Client: Which surface of the target does this binder cover? The target is the HSP20 family molecular chaperone IbpA from Bacillus, perhaps a single domain of it, and the binder is a minibinder of 63 residues.
Target sequence: MVHGKKEQLLKVDDIERWLENYFLDPLTSYLDEAAFRIDLFETAEEYIIEALLPAYRLQDIEIILETNNISIRVSKGSSEHNRKQRNIPFPFPVIEHEVTAAFHDEVLEVFIAKNKLCAGIIRKVLIVQ
Starting binder sequence: MSEEEEEREIIRRLRRIARRLREENPDLYPGYARRLSDGSYALPFRNSNGSEPFRYYFPVSAR

Backbone model:
Amino acid sequence: MVHGKKEQLLKVDDIERWLENYFLDPLTSYLDEAAFRIDLFETAEEYIIEALLPAYRLQDIEIILETNNISIRVSKGSSEHNRKQRNIPFPFPVIEHEVTAAFHDEVLEVFIAKNKLCAGIIRKVLIVQ
Amino acid sequence: MSEEEEEREIIRRLRRIARRLREENPDLYPGYARRLSDGSYALPFRNSNGSEPFRYYFPVSAR
């Protein structure tokens, strides 16, 4: 029985379970093939989203941070048929966290700080190379 | 190098290993790699019914 640690255990178990369920969803496996592959890593201080984007350039990539969602959008040219997008939902207001990104070697890295907070506005995330 | 930067470098190396393991296990659905309390990483693999027949562990002791 863990009632004495309910708040901490609830946060950790709920977040971990929710993210795990998202990535084990068969739709996620389908989207990895139809759009582009995403991996999630968790470190002591961050969640790290890695998107495998072969043959894309920095200017082809856009990251939108919303209240509980990070959208990764890619496009080649102006055709709507060449647009692909992945949405990564979060069980906490990720918009209030510091989010940074880097793109190199055809891999996009999105770093979500667990404990560094900021003003929560809908925004594009700067991608450095 | 900060602790964050060191962990990011470890994750980049583990990304290559995780990709190889996913290629070797095409019939399973891999979850996300997460850091354990002892500093190692775990990557679960599940079949279509959600059971976890196997979990791969890789230590992060060398730098």
């Amino acid at each position: 029985m863990v009632h004495g640690k309910k708040e901490q255990l609830l946060k950790v178990d709920d977040i971990e379970r929710w993210l795990e369920n998202y990535f084990l969803d068969p739709l996620t496996s389908y989207l990895d093939e139809a759009a582009f592959r995403i991996d999630l890593f968790e470190t002591a201080e961050e969640y790290i989203i890695e998107a495998l984007l072969p043959a894309y350039r920095l200017q082809d990539i856009e990251i939108i941070l919303e209240t509980n969602n990070i959208s990764i959008r890619v496009s080649k040219g102006s055709s709507e048929h060449n647009r692909k997008q992945r949405n990564i939902p979060f069980p906490f207001p990720v918009i209030e966290h510091e989010v940074t990104a880097a793109f190199h070697d055809e891999v996009l890295e999105v770093f979500i700080a667990k404990n560094k907070l900021c003003a929560g506005i809908i925004r594009k995330v700067l991608i450095v190379q | 190098m900060s602790e964050e930067e060191e962990e990011r470098e470890i994750i980049r190396r583990l990304r290559r290993i995780a990709r190889r393991l996913r290629e070797e296990n095409p019939d399973l659905y891999p979850g996300y790699a997460r850091r354990l309390s002892d500093g190692s990483y775990a990557l679960p693999f599940r079949n279509s019914n959600g059971s976890e027949p196997f979990r791969y562990y890789f230590p992060v002791s060398a730098r």

Consultant: It covers a helical stretch, roughly I15 to D32, and the neighboring strands, roughly I38 to L52 and T100 to F111. Greasy target residues such as L19, L24, L40, F41, I48 and V107 lie among many acids, including E16, E20, E42, E46, E50 and E109. R37 and K116 are the basic exceptions. The starting binder has no pose the model trusts. Everything here is computed: a structure prediction model's interface score, not a laboratory measurement, decides whether a variant counts as better or worse.

Client: Start with A33G, in the binder's first strand. Is predicted binding better after this swap, or not?

Consultant: Better, yes, and by a large predicted margin, so G33 is carried forward. The starting pose is too uncertain to compare contacts. In the new one, G33 forms backbone-to-backbone hydrogen bonds with the target's L40 and E42. A likely reason is that glycine, with no side chain, lets the two strands pair closely.

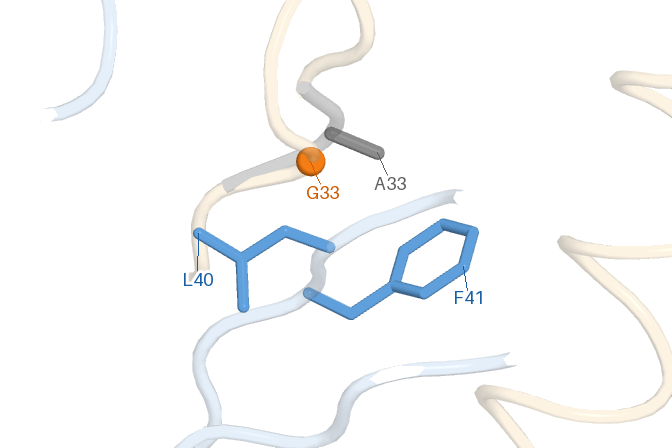
Close-up of A33G, with the old side chain in gray, the new one in orange and the target's L40 and F41 in blue. Each close-up shows one of several predicted models, with close polar atoms joined by dashes; the text follows the consensus of the predictions, so the two can differ.

Client: Next is G31A, in the loop just before that strand. Is this variant predicted to improve on the best design so far?

Consultant: No, it is a large step backward in the prediction, so G31 stays. G31 has no steady contact with the target, and the variant has no reliable pose. The contacts therefore don't explain the drop.

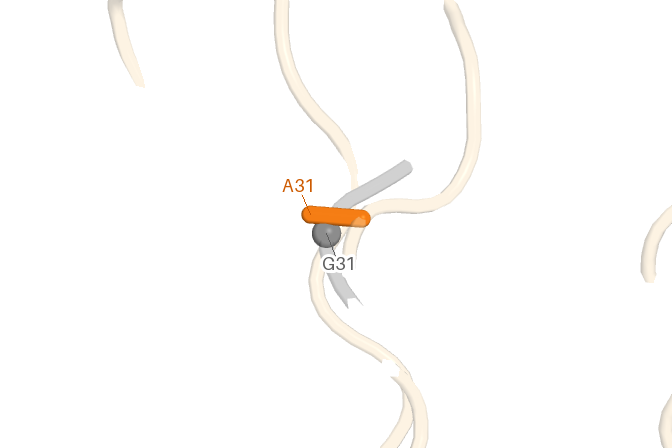
Close-up of G31A, with no target residue near enough to be drawn.

Client: Claim: the E7D variant, changed in the binder's first helix, and the best design so far are predicted to bind about equally. True or false?

Consultant: False; the variant is predicted to bind better, and D7 is kept. E7 rests against the target's T43, and its side chain hydrogen-bonds to the backbone of A44. D7 keeps only the T43 contact. The gain isn't explained at position 7 itself, but elsewhere binder R34 picks up a salt bridge with the target's E20, while binder E4 loses one with K116. The new charge pair may help.

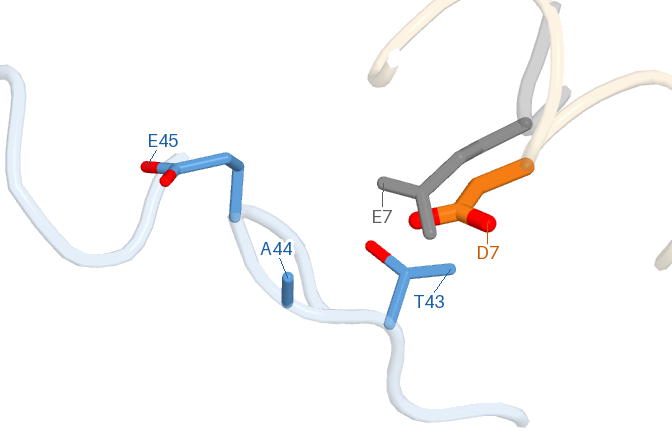
Close-up of E7D beside the target's T43, A44 and E45.

Client: How does Y29L, in the loop, compare with the best design so far in predicted affinity?

Consultant: It falls far short in the prediction, so Y29 stays. The tyrosine touches the target's S29 and E33 and hydrogen-bonds to E33; the leucine keeps only S29. The whole pose shifts too: binder L14 leaves the target's F41, and binder R35 leaves T43 and A44. Leucine's side chain can't hydrogen-bond, which may be part of the loss in this pose.

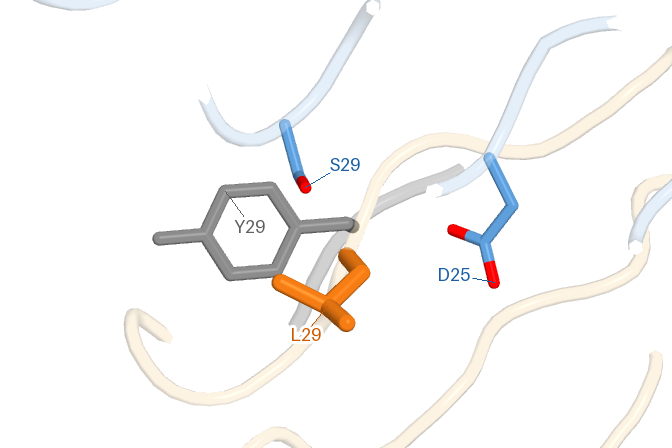
Close-up of Y29L near the target's D25 and S29, with the old binder laid onto the new pose.

Client: What happens to predicted affinity when Y32I is introduced in the first strand?

Consultant: Predicted affinity rises, and I32 is carried forward. Y32 lies over the target's E16, L19, E20, L40 and E42, with a hydrogen bond to E42. I32 gives up that bond and settles on L19, E20, L40 and F41. Meanwhile binder R34 forms a salt bridge with the target's E42, and binder R46 forms one with E20. Probably a nonpolar side chain suits the greasy residues here, while the arginines answer the acids.

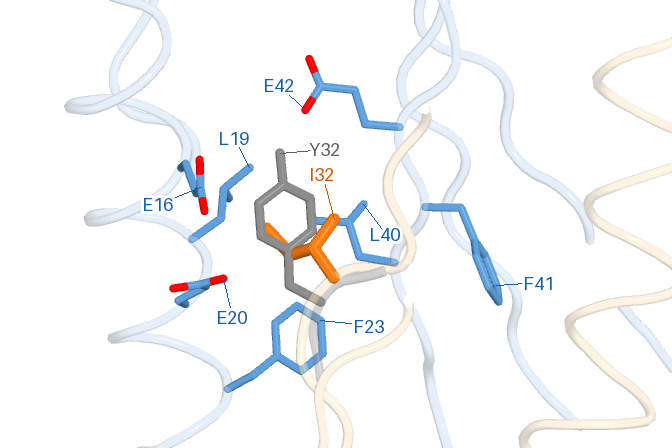
Close-up of Y32I among the target's E16, L19, E20, F23, L40, F41 and E42.

Client: Now three swaps together: D7E and R8E in the first helix, with Y29L in the loop. Is predicted binding better, or not?

Consultant: Not better; it is predicted to be far worse, and none is kept. In the best design so far, D7 touches the target's T43, R8 forms a salt bridge with E46 and lies against F111, and Y29 touches S29. The variant has no dependable pose. R8E would set an acid near the target's acidic E46, a plausible cause, but the three swaps can't be separated.

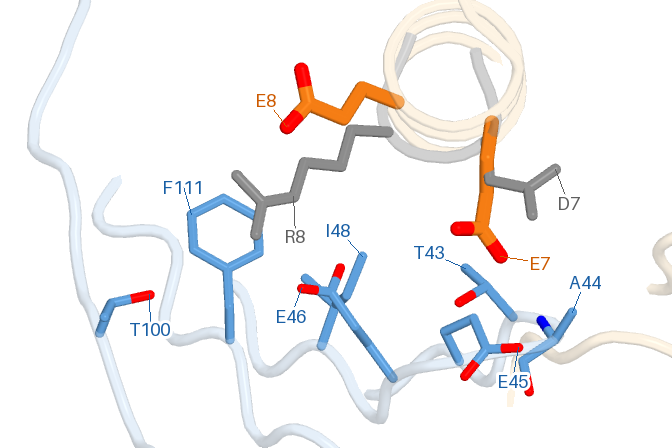
Close-up of D7E and R8E, laid onto the earlier design's pose, near the target's T43, A44, E45, E46, I48, T100 and F111.

Client: Another triple: I11V and R15Y in the helix, and I32V in the strand. Is this variant predicted to be an improvement?

Consultant: Yes, an improvement in the prediction, and all three are carried forward. V11 keeps I11's contacts with the target's F41 and I48 but leaves T43. Y15 gives up R15's salt bridges with E50 and E109, yet touches D39, F41, E50 and V107. V32 keeps L40 and F41 but leaves L19 and E20. The tyrosine's aromatic contact with F41 may repay the lost charge pairs, though no single swap can take the credit.

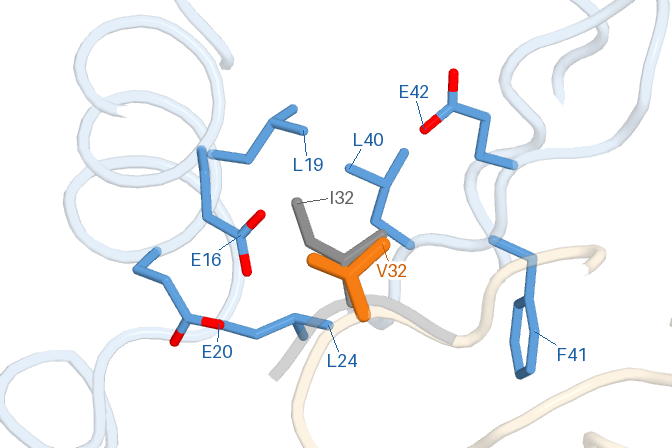
Close-up of I32V near the target's E16, L19, E20, L24, L40, F41 and E42.

Client: Claim: D7E, Y15R and N47P together leave predicted binding about equal to the best design so far. True or false?

Consultant: False; the variant is predicted to bind far worse, so D7, Y15 and N47 stay. E7 actually gains hydrogen bonds, to the target's T43 and to the backbone of A44. R15 gains a salt bridge with E50 but leaves D39. Position 47, in a loop, has no steady target contact either way. The pose shifts, and binder L14 leaves the target's F41. That lost greasy contact may matter more than the new polar ones.

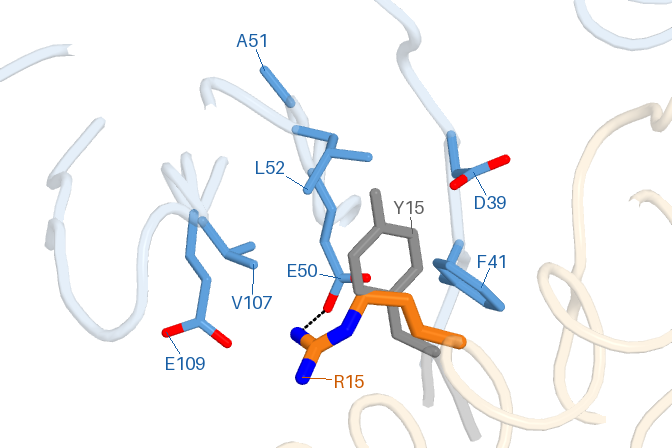
Close-up of Y15R near the target's D39, F41, E50, A51, L52, V107 and E109.

Client: How does V11I, on its own, compare with the best design so far in predicted affinity?

Consultant: It falls short in the prediction, so V11 stays. I11 touches everything V11 does, the target's F41 and I48, and adds T43 and E50. Binder R22 also gains a salt bridge with the target's D32. More contact comes with a worse prediction, and the contacts don't say why.

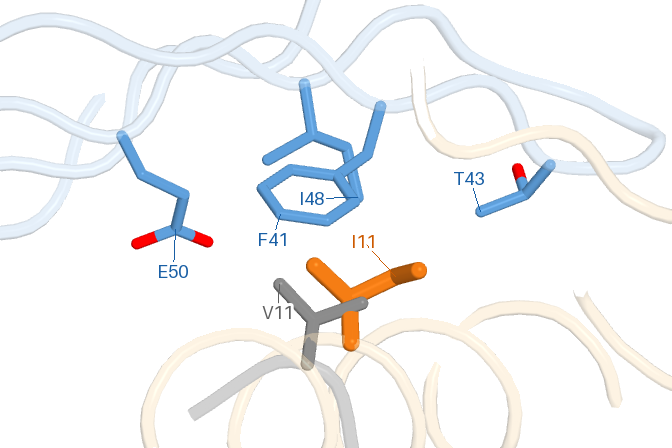
Close-up of V11I near the target's F41, T43, I48 and E50.

Client: What happens to predicted affinity when G31A is tried again, now in the improved design?

Consultant: Predicted affinity falls sharply, and G31 stays. The glycine has only a marginal contact with the target's L40, whereas the alanine rests against E20. This time the pose can be read, but that one change of neighbor doesn't account for so large a drop.

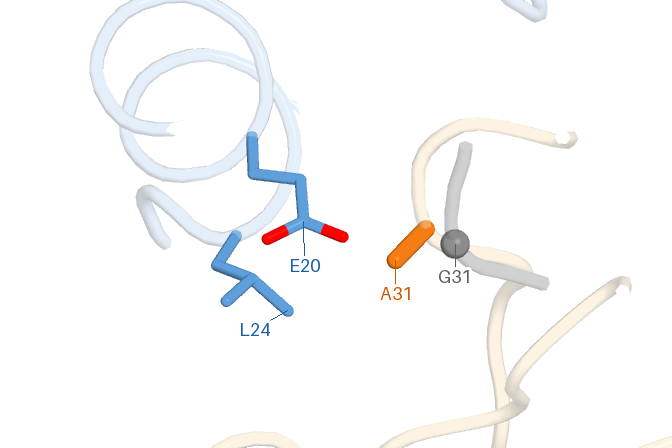
Close-up of G31A near the target's E20 and L24.

Client: Consider R8Y with Y15K, both in the first helix. Is predicted binding better, or not?

Consultant: Not better; far worse by prediction, so R8 and Y15 stay. R8 pairs with the target's E46 and lies against F111, while Y15 touches D39, F41, E50 and V107. With both replaced, no trustworthy pose remains. Tyrosine lacks the positive charge that answers E46, and lysine lacks an aromatic ring for F41. Either could contribute.

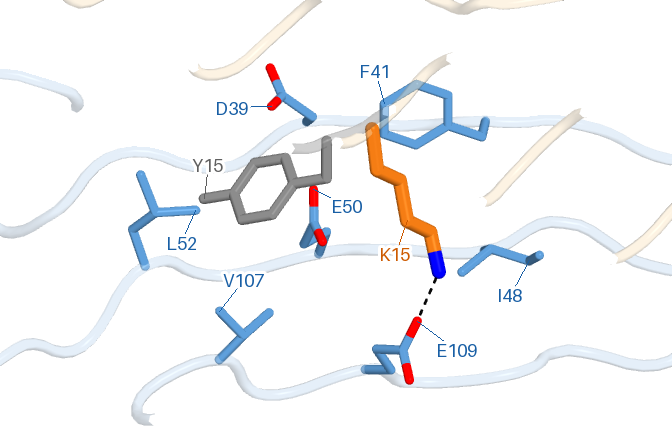
Close-up of Y15K near the target's D39, F41, I48, E50, L52, V107 and E109.

Client: And E4Y, R8S and Y15V, all in that helix? Is the variant predicted to improve on the best design so far?

Consultant: No, a large step backward in the prediction, and none is kept. E4 forms a salt bridge with the target's K116, although it also sits near the like-charged E46. R8 and Y15 hold the contacts just described. The variant has no dependable pose. It removes both charges and the aromatic ring, which probably weakens the helix's hold, but the shares can't be divided.

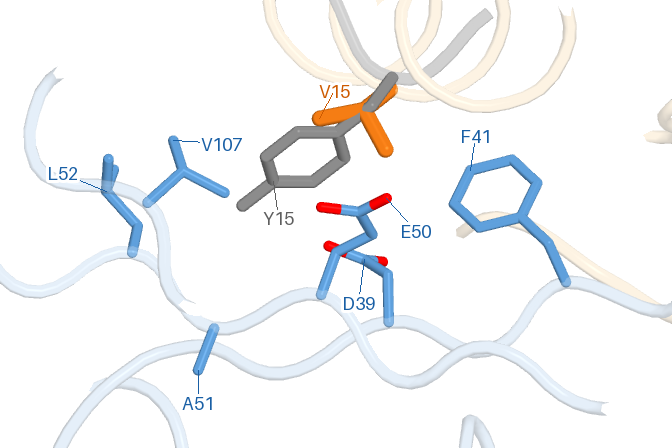
Close-up of Y15V, laid onto the earlier design's pose, near the target's D39, F41, E50, A51, L52 and V107.

Client: Claim: E4R with Y29L is predicted to bind about as well as the best design so far. True or false?

Consultant: False; the variant is predicted to bind worse, so E4 and Y29 stay. R4 still touches the target's E46 but loses the salt bridge with K116. Residue 29 grazes the target's S29 before and after. The pose shifts, and binder R46 loses its salt bridge with E20, while binder R22 gains one with D32. Losing the opposite charge facing K116 may contribute.

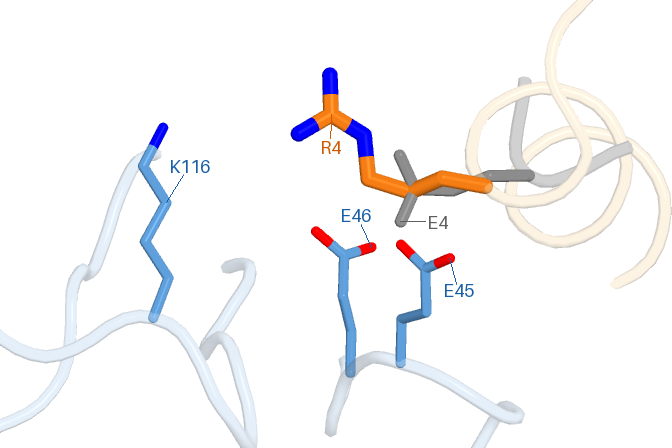
Close-up of E4R near the target's E45, E46 and K116.

Client: How does R8Y with S48G, a loop swap, compare in predicted affinity?

Consultant: It falls far short in the prediction, and R8 and S48 stay. S48 has no steady target contact to lose, whereas R8 has its salt bridge with E46 and its contact with F111. The variant has no reliable pose. Loss of the positive charge at position 8 is the likelier cause, though S48G isn't tested alone.

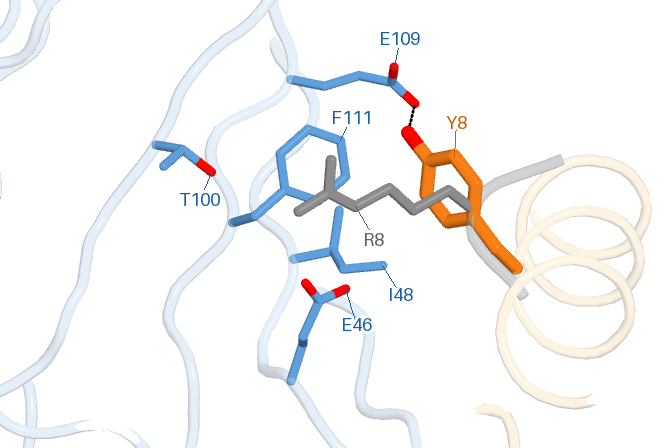
Close-up of R8Y near the target's E46, I48, T100, E109 and F111.

Client: What happens to predicted affinity when R8E, Y15R and the loop swap P30I go in together?

Consultant: Predicted affinity falls steeply, and all three are dropped. R8E reverses the charge facing the target's E46, Y15R removes the ring near F41, and P30 has only a slight contact with D39 to lose. Again no pose can be trusted. Repulsion between E8 and E46 is a reasonable suspect, not an isolated one.

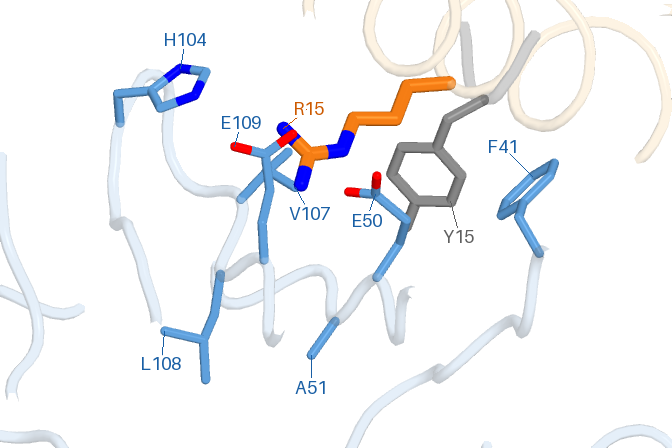
Close-up of Y15R, laid onto the earlier design's pose, near the target's F41, E50, A51, H104, V107, L108 and E109.

Client: Now Y29L and G31A together, both in the loop. Is predicted binding better, or not?

Consultant: Better, yes, by prediction, and both are carried forward. Y29 only grazes the target's S29, while L29 settles against L24 and D25. A31 lies against D39, and its backbone hydrogen-bonds to D39 and to the backbone of L40. Binder R19 and R22 also gain salt bridges, with the target's E106 and D32. Leucine probably suits the greasy L24. G31A alone is predicted to be far worse in this same design, so the gain depends on the pairing.

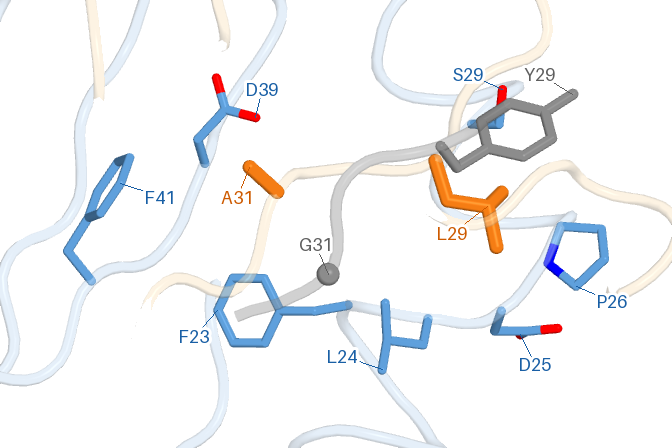
Close-up of Y29L and G31A near the target's F23, L24, D25, P26, S29, D39 and F41.

Client: Next, D7K with A18V, both in the helix. Is this variant predicted to be an improvement?

Consultant: No, a large step backward in the prediction; D7 and A18 stay. D7 touches the target's T43, and A18 only brushes F41. The variant has no settled pose. D7K reverses a charge and A18V adds bulk; either may disturb the fit, and the contacts don't tell them apart.

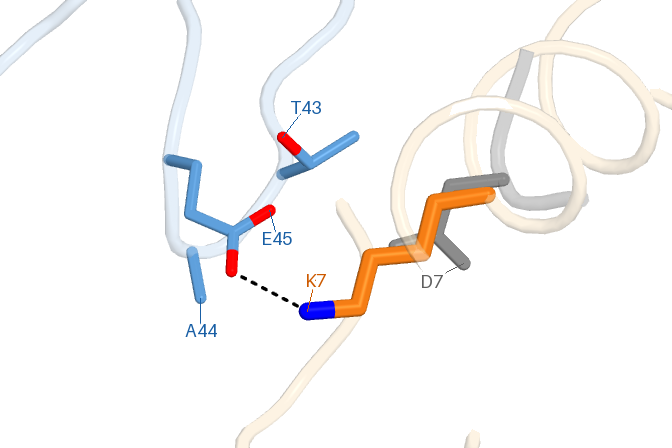
Close-up of D7K near the target's T43, A44 and E45.

Client: Claim: D7E with V32L is predicted to match the best design so far. True or false?

Consultant: False; the variant is predicted to bind far worse, so D7 and V32 stay. E7 keeps T43 and gains a side-chain hydrogen bond to the backbone of A44. V32 touches the target's L19 and L24, whereas L32 moves to L40, F41 and E42. Binder R19 and R22 lose their salt bridges with E106 and D32, which may explain part of the fall.

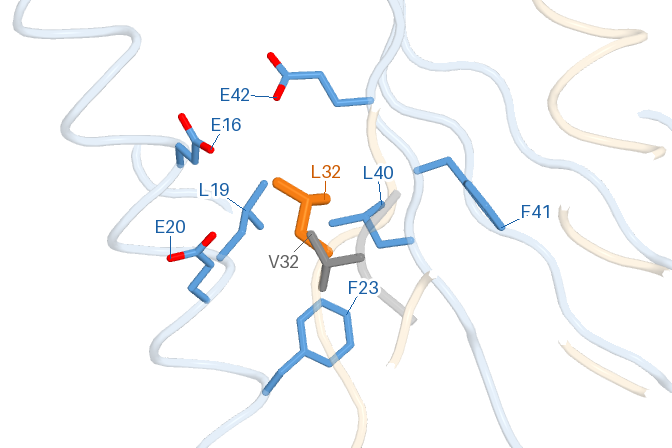
Close-up of V32L near the target's E16, L19, E20, F23, L40, F41 and E42.

Client: Which design ends up best, then?

Consultant: The one carrying E7D, I11V, R15Y, Y29L, G31A, Y32V and A33G, predicted to be far better than the start.
Final binder sequence: MSEEEEDREIVRRLYRIARRLREENPDLLPAVGRRLSDGSYALPFRNSNGSEPFRYYFPVSAR

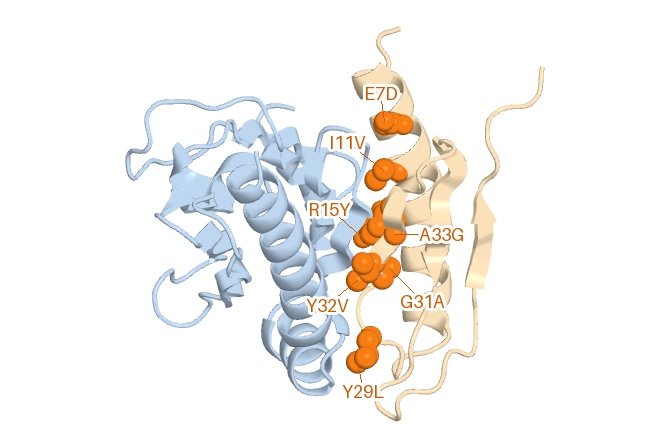
The whole final complex, with the target in pale blue, the binder in pale orange and the side chains that differ from the start as orange spheres.

Client: What does this target want from a binder?

Consultant: The predictions favor a helix that matches charge with charge and grease with grease. Position 8 wants arginine, facing the target's E46 and F111; tyrosine, serine and glutamate all fare far worse there, though always alongside other swaps. Position 15 favors tyrosine against F41 and V107 over arginine, lysine or valine, with the same caution. Position 11 favors valine over the larger isoleucine, and position 7 favors aspartate over glutamate, both shown by single swaps. At position 4, glutamate can pair with K116.

In the strand, position 33 wants glycine for backbone pairing with L40 and E42. Position 32 wants a compact nonpolar side chain: isoleucine beats tyrosine on its own, while the case for valine over isoleucine or leucine rests on combined swaps. In the loop, L29 and A31 work as a pair, and alanine alone does not. Arginines at 19, 22, 34 and 46 answer the target's acids.

Avoid placing an acid opposite E46, and don't count contacts as proof: several variants gain some and are still predicted to be worse. Whether any of these designs truly binds remains unknown.